Client: The target is a nucleotidyltransferase domain-containing protein from Burkholderiaceae, possibly a single domain of it.

Target sequence: MLKTFGFSEILHDALTPLASEIRLAFVYGSVAQNRDHAGSDVDLMIISDTLTYGQIMAALQPAEQALARPIQVTHYTIKEFLERKQQKHHFIAEVLHHPKLMIIGTEDDIDHTR

Starting antibody Fv: VH: EVKLVESGGDLVKPGGSLKLSCAASGFIFSYKYMSWVRQTPDKRLEWVATIDQDGDEKYYPDSVKGRFTISRDNAKNTLYLQMSSLKSEDTAMYYCARLKSHYNPSFLYWGQGTTVTVSS VL: DIELTQSPSSLTVTAGEKVTMSCKSSQSLFDPDLDLNSLTWYQQKPGQPPKLLIYWASYRASGVPDRFTGSGSGRDFTLTISSVQAEDLAVYYCQNHRNYIITFGAGTKLELK

A model of the two together, with the target as the first chain:
């Protein structure tokens, strides 16, 4: 609980300089499902039409060092995300079925993304 | 703690077949791309195969294409490598490895390896 | 396939010295779609599997000491150890993954006096 709280703050702070270019950012995987242990990687989904993967990784480097855990970024444009969601792509369907920790945006935004 | 434990390495004759297994724990296996990487006796590293989360896409270098098949059983958290038509140059330590991401096929976690020796 | 040439093949240095080693690619490893160089460095200590040190040419993996620095772009990449420690005895490999074709350099062996 305290770990998860401080964790979300570190990620949010790292992404703040990019926030206006991020439609959605949320943690999924073992951390979001409360199945993690020390050393578990952090799975992070970022939806943005304007950011490159390199810009995202540069912003997250301090957070990866501060957390002492690998951060695994999945980046989609809005179109790519919607296509995979509508097609019920197996990976996306699993991610959306399980708990998520929203960093930027809300769960309602996932359902109403255009 | 992430653990990758390989098994199934053995001594086989040229032309033979062998199936390697890798038991994975400490992460959500079905979310991750997985690979096999081998290290030959001269200490060179060679990528062998990569498989996506669902087993829909599989990638191989030309040196093993058509002879090796990577597969996974997500219900058992197990990665496999089916090897056939084995050659002496396939002699190596075989590592199970987990990629950092599909954008970055760097190998973030490695097992301890299992040894395959192909000899007459 | 992209060939990686590492130099030198081996180094012998005294603890505390700065070490620089090179990885040169036959083709550019810059991916303009990702805005990153597809070059990774590994450390392999005797009797152990390789360990990820540096990814995307310059980003230290979690838990890697600050003395390790990756630099370079395009075709020419460098791994620097600012003050070599006894535990840095290892073989260092570079890896490319441009276009998802994975190849490795032959390694640079670091030995201490």
């Amino acid at each position: 609980m305290l770990k998860t709280f401080g964790f979300s703050e570190i990620l949010h702070d790292a992404l703040t300089p990019l926030a206006s270019e991020i439609r959605l950012a949320f943690v999924y995987g073992s951390v979001a499902q409360n199945r993690d242990h020390a050393g578990s990687d952090v799975d992070l989904m970022i939806i943005s039409d304007t950011l490159t993967y390199g810009q995202i990784m540069a912003a997250l480097q301090p957070a990866e060092q501060a957390l002492a855990r690998p951060i695994q970024v999945t980046h989609y444009t809005i179109k790519e995300f919607l296509e995979r969601k509508q097609q019920k792509h197996h990976f996306i369907a699993e991610v959306l079925h399980h708990p998520k920790l929203m960093i930027i945006g809300t769960e309602d935004d996932i359902d109403h993304t255009r | 703690e992430v653990k990758l434990v390989e098994s199934g390495g053995d001594l086989v004759k040229p032309g033979g077949s062998l199936k390697l297994s890798c038991a994975a724990s400490g992460f959500i296996f079905s979310y991750k791309y997985m690979s096999w990487v081998r290290q030959t006796p001269d200490k060179r590293l060679e990528w062998v195969a990569t498989i996506d989360q669902d087993g829909d896409e599989k990638y191989y270098p030309d040196s093993v294409k058509g002879r090796f098949t990577i597969s996974r059983d997500n219900a058992k958290n197990t990665l496999y490598l089916q090897m056939s038509s084995l050659k002496s140059e396939d002699t190596a330590m075989y590592y199970c490895a987990r990629l950092k991401s599909h954008y970055n096929p760097s190998f973030l976690y490695w097992g301890q390896g299992t040894t395959v020796t192909v000899s007459s | 396939d992209i060939e990686l040439t590492q130099s030198p093949s081996s180094l012998t240095v005294t603890a505390g010295e700065k070490v620089t080693m090179s990885c040169k690619s036959s083709q550019s490893l810059f991916d303009p779609d990702l805005d990153l160089n597809s070059l990774t460095w590994y450390q392999q200590k005797p009797g152990q599997p390789p360990k990820l040190l540096i990814y995307w040419a310059s980003y230290r993996a979690s838990g890697v000491p600050d003395r390790f620095t990756g630099s370079g772009s395009g075709r020419d990449f460098t791994l620097t150890i600012s003050s070599v420690q006894a535990e840095d005895l290892a073989v260092y490999y570079c890896q490319n993954h441009r276009n998802y074709i994975i190849t490795f350099g032959a390694g640079t062996k670091l030995e201490l006096k």

Where does the antibody sit?

Consultant: The site spans the target's helix from Y53 to Q65, the strand from Q72 to Y76, an acidic patch at D41 and D43, and the surfaces around Y28 and F91. Numbering is sequential along each chain, with no antibody scheme applied. All structures and outcomes here are computed predictions, untested by experiment.

Client: What does the first round, heavy I28V/L108K/Y109F with light R60W, do?

Consultant: It is predicted to be strongly deleterious. Originally, heavy I28 rests against target G29, heavy L108 against P70, and heavy Y109 and light R60 hydrogen-bond to G39 and Q65 respectively. The variant has no reliable modelled pose, so neither new contacts nor a culprit can be identified.

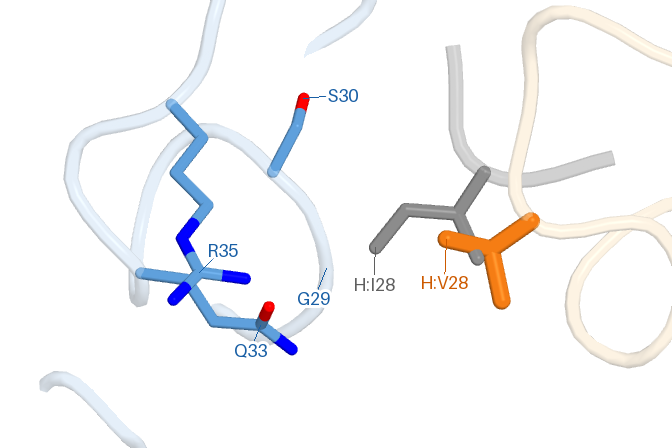
Heavy I28V is shown near target G29, S30, Q33 and R35, with the old side chain gray, the new one orange and target residues blue. In every panel, a dashed line is a polar contact in that particular model; a bond that most other predictions lack is treated as absent in the text.

Client: What about heavy Q53F?

Consultant: It is predicted to be neutral. Glutamine and phenylalanine at this CDR-H2 position both lie against target F91, and the added ring brings no evident advantage. The starting design remains the baseline.

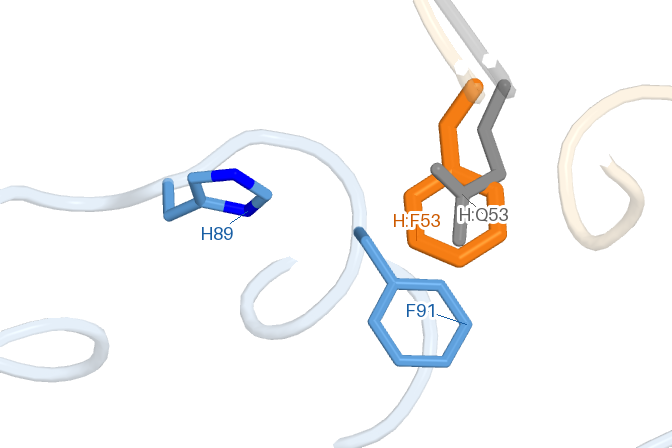
Heavy Q53F is shown with target H89 and F91.

Client: And heavy Y109K?

Consultant: Predicted affinity is about the same, so the baseline stands. The CDR-H3 tyrosine hydrogen-bonds to the backbone of target G39, whereas lysine finds no lasting partner. That bond appears dispensable.

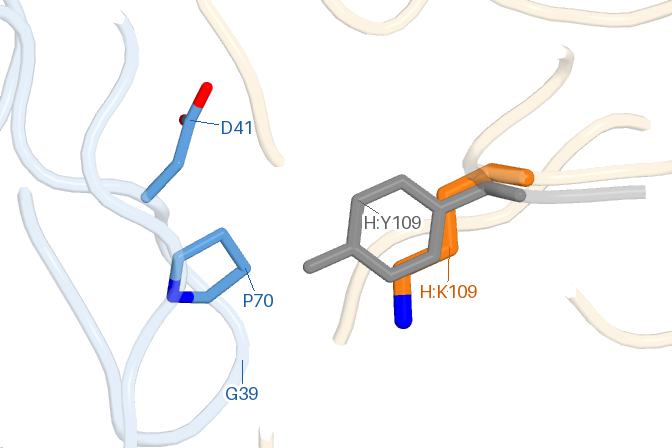
Heavy Y109K is shown with target G39, D41 and P70.

Client: How does heavy K100S fare?

Consultant: It outperforms by a wide margin in silico and becomes the baseline. The CDR-H3 lysine forms a salt bridge with target E64 and a hydrogen bond to the I71 backbone; serine only grazes Q72. Light R60 and S62 also lose hydrogen bonds to Q65 and R69. These losses don't explain the gain, but a small residue may let the loop settle more comfortably against the strand.

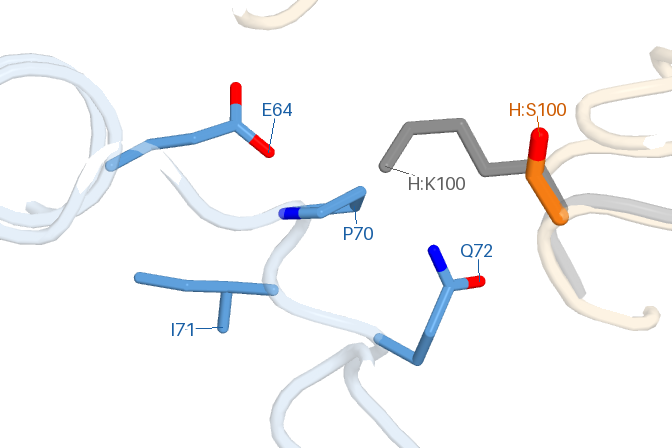
Heavy K100S is shown with target E64, P70, I71 and Q72.

Client: What happens with heavy Y31A/S101Y/Y109R and light Y55E?

Consultant: That combination is predicted to bind far worse and is dropped. Heavy A31 keeps target F91 but loses Y28, G29 and V95. Heavy Y101 trades hydrogen bonds to Y53 and Q72 for packing on Y53 and V73. Light E55 loses the bond to E64, a like charge. Heavy R109 adds a salt bridge to D41, which does not rescue the set, and the blame cannot be apportioned.

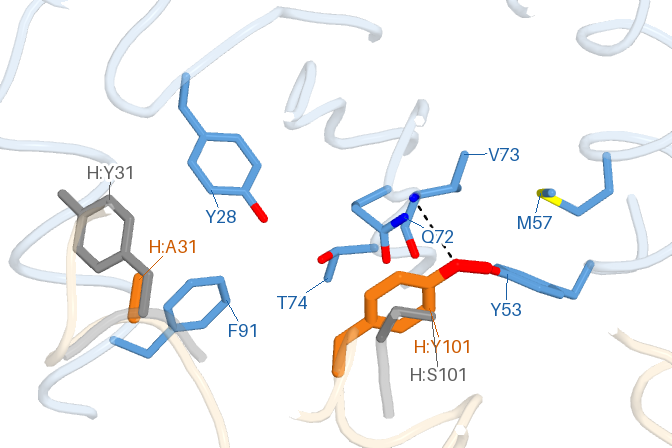
Heavy Y31A and S101Y are shown with target Y28, Y53, M57, Q72, V73, T74 and F91.

Client: And light L34Y, in CDR-L1?

Consultant: Predicted affinity is lower, so leucine stays. Both residues lean on target Y53 and make a backbone-to-backbone hydrogen bond with G54, and heavy Y31 even gains a bond to E94. The contacts leave the decline unexplained.

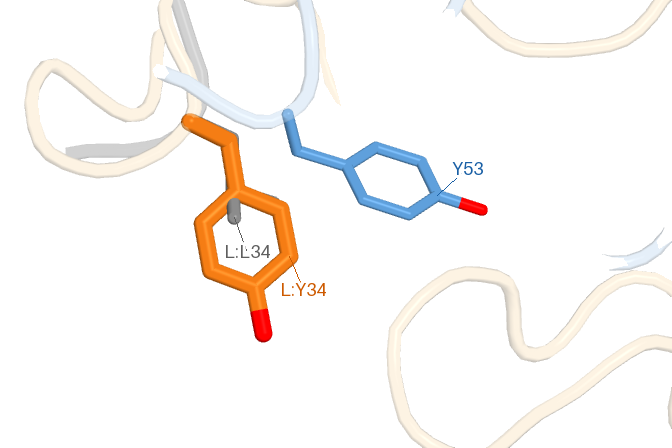
Light L34Y is shown with target Y53.

Client: What does heavy S100I do?

Consultant: It underperforms badly in silico and is discarded. Isoleucine presses on target Q72 where serine only brushes it, but heavy G26 loses its bond to H37 and light D35 its contact with T52. With lysine also inferior here, bulk probably disturbs how the antibody seats.

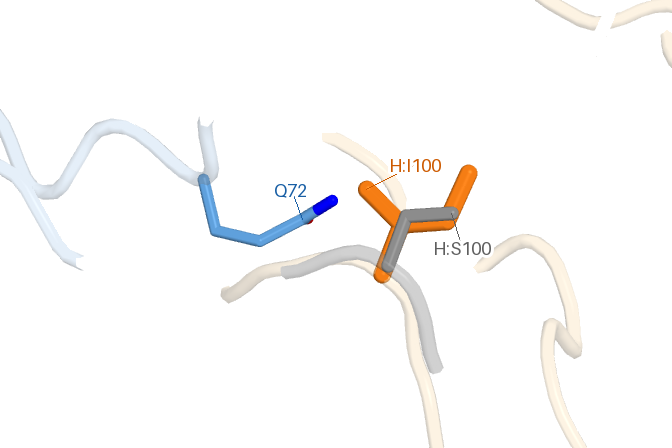
Heavy S100I is shown with target Q72.

Client: Does light D33Q matter?

Consultant: It is predicted to be neutral and is not kept. Either CDR-L1 side chain scarcely reaches target T52, suggesting a peripheral position. A new hydrogen bond from heavy Y109 to D41 brings no net gain.

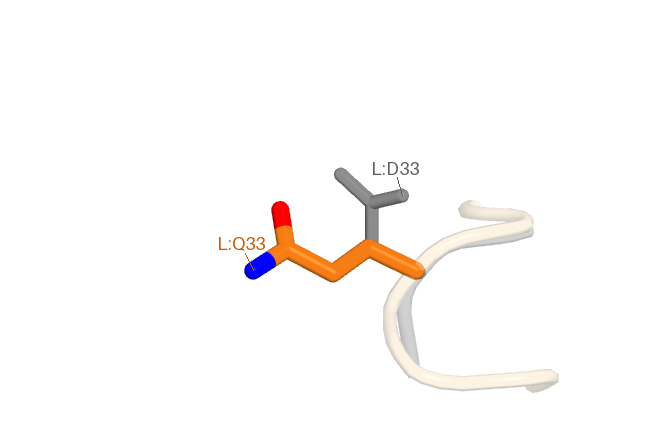
Light D33Q is shown with no target residue close enough to draw.

Client: How about heavy Y31N?

Consultant: It is predicted to bind worse, leaving the baseline unchanged. The CDR-H1 tyrosine covers target Y28, G29, F91 and V95, while asparagine retains only F91, although heavy S30 gains a bond to E94. This largely nonpolar patch seems to need the broad ring.

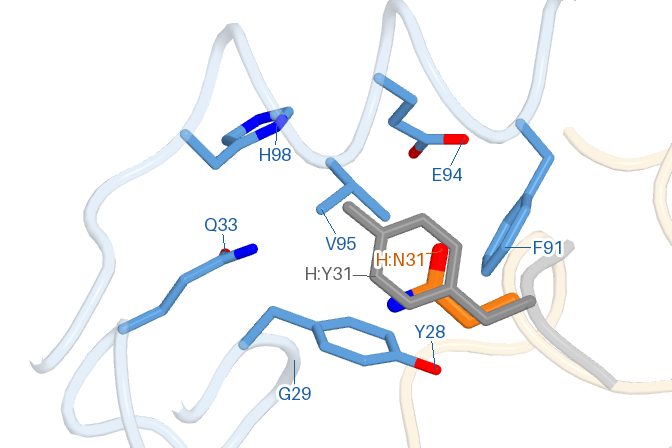
Heavy Y31N is shown with target Y28, G29, Q33, F91, E94, V95 and H98.

Client: And light L34G?

Consultant: It is predicted to be deleterious and is set aside. Glycine gives up the packing on target Y53 and the backbone bond to G54, merely skimming the helix. Light D35 and L36 and heavy G26 also lose contacts, while light D33 and heavy N104 gain some. Since tyrosine also falls short, leucine may be the size that holds this loop in place.

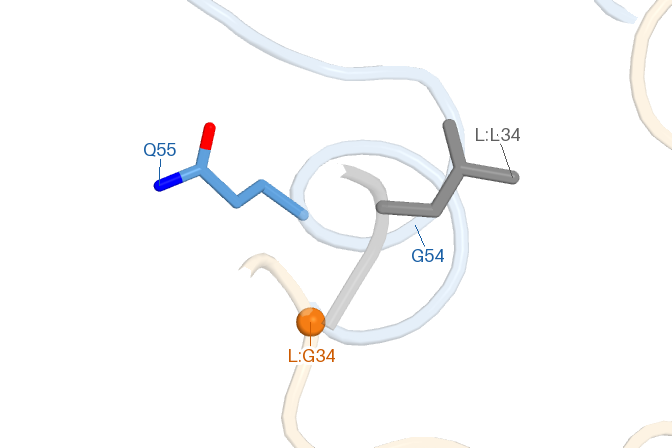
Light L34G is shown with target G54 and Q55, the old binder laid onto the new pose.

Client: What about heavy D54L, in CDR-H2?

Consultant: It underperforms in silico, so aspartate stays. Both side chains sit against target H90, and the contacts offer no explanation. An acidic group may simply suit the histidine better.

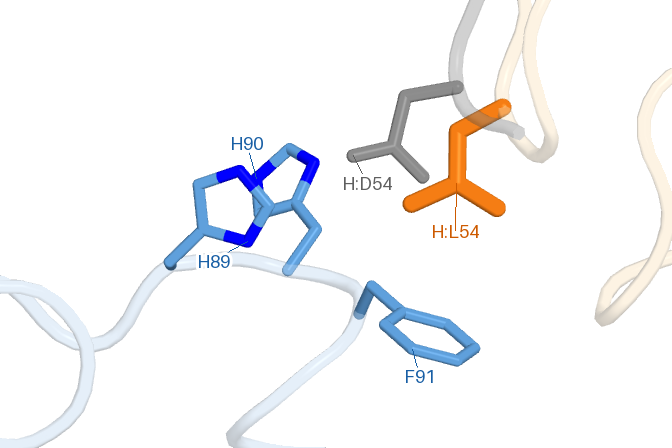
Heavy D54L is shown with target H89, H90 and F91.

Client: How does heavy K32Y/Q53F/Y103K with light Y59F fare?

Consultant: It is predicted to be beneficial and becomes the baseline. Heavy Y32 replaces salt bridges to target D41 and D43 with a hydrogen bond to D43. Heavy F53 reaches H89 as well as F91. Heavy K103 keeps Y53 and the bond to the H75 backbone but stops packing on T74 and H75. Light F59 extends from Q61 onto M57 and A58, a plausible fit for a nonpolar ring. No single change can take the credit, and Q53F alone is neutral on the starting design.

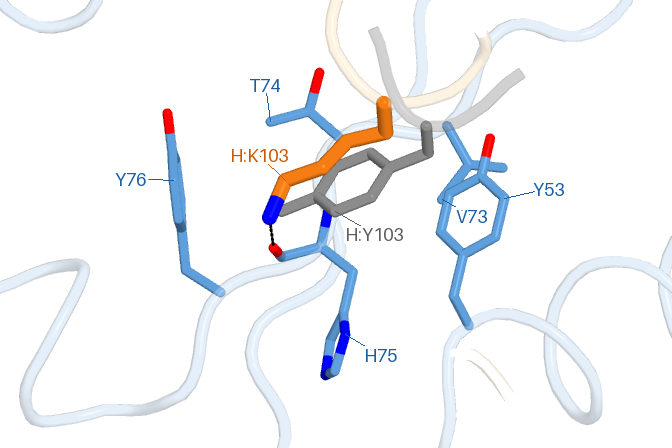
Heavy Y103K is shown with target Y53, V73, T74, H75 and Y76.

Client: And heavy Y32D/F53Y with light L36R/Y55F?

Consultant: Predicted affinity is much lower, and the set is dropped. Heavy D32 puts negative charge beside target D41 and D43, likely repelling them. Light F55 lacks the hydroxyl that bonds to Q61 and E64. The pose shifts: light R36 leaves Y53 and G54 for a salt bridge with E64, heavy Y53 bonds to Q72 and T74, and heavy K103 loses its H75 bond. Any of the changes could contribute.

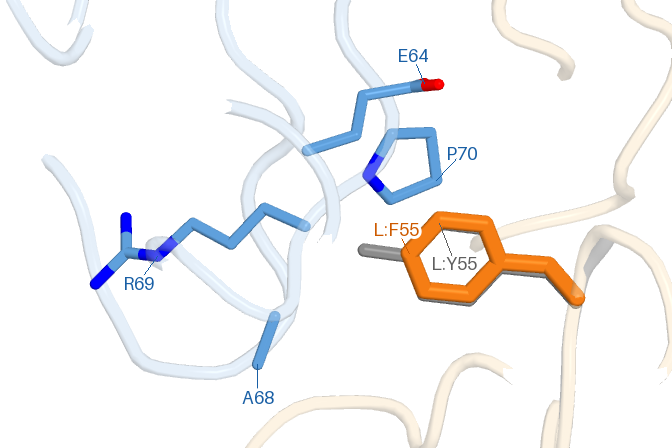
Light Y55F is shown with target E64, A68, R69 and P70, the old binder laid onto the new pose.

Client: What does heavy K103Q do?

Consultant: It is predicted to bind better and is kept. At this CDR-H3 position, glutamine retains the contact with target Y53 and the H75 backbone bond, and restores the packing on T74 and H75 that tyrosine has. Heavy H102 also gains a hydrogen bond to T74. An uncharged side chain may fit this strand better than lysine.

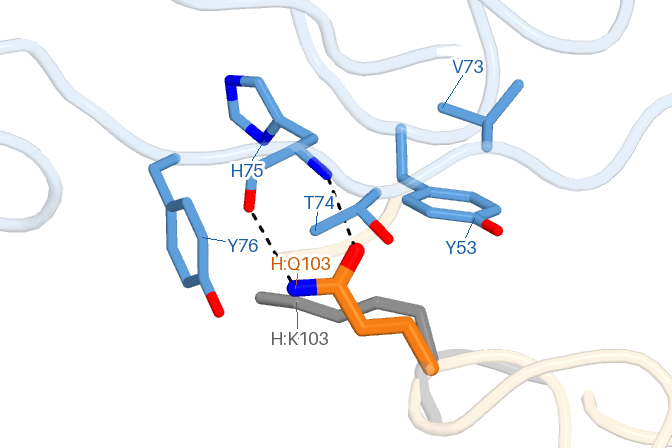
Heavy K103Q is shown with target Y53, V73, T74, H75 and Y76.

Client: Which design is best overall?

Consultant: This last one, carrying heavy K32Y/Q53F/K100S/Y103Q and light Y59F. It is predicted to bind far better than the start, with a confidently modelled interface.

Final sequence: VH: EVKLVESGGDLVKPGGSLKLSCAASGFIFSYYYMSWVRQTPDKRLEWVATIDFDGDEKYYPDSVKGRFTISRDNAKNTLYLQMSSLKSEDTAMYYCARLSSHQNPSFLYWGQGTTVTVSS VL: DIELTQSPSSLTVTAGEKVTMSCKSSQSLFDPDLDLNSLTWYQQKPGQPPKLLIYWASFRASGVPDRFTGSGSGRDFTLTISSVQAEDLAVYYCQNHRNYIITFGAGTKLELK

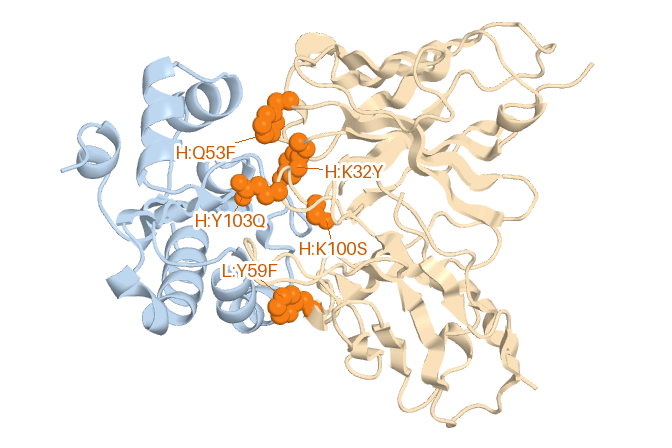
The final complex is shown with the target pale blue, the binder pale orange and side chains that differ from the start as orange spheres.

Client: So what does this target want?

Consultant: Along the target's Q72 to H75 strand, the predictions favor a small serine at heavy 100 and glutamine over lysine at heavy 103. They favor tyrosine at heavy 31 over the Y28 patch, aspartate at heavy 54 beside H90, and leucine at light 34 against Y53.

Less directly, they support heavy Y32 and R98 facing the acidic patch, with light L36, Y55 and F59 along the helix. They disfavor bulk at heavy 100, shrinking heavy 31, glycine or tyrosine at light 34, and probably acidic residues facing D41, D43 or E64. An extra salt bridge is no guarantee of higher predicted affinity.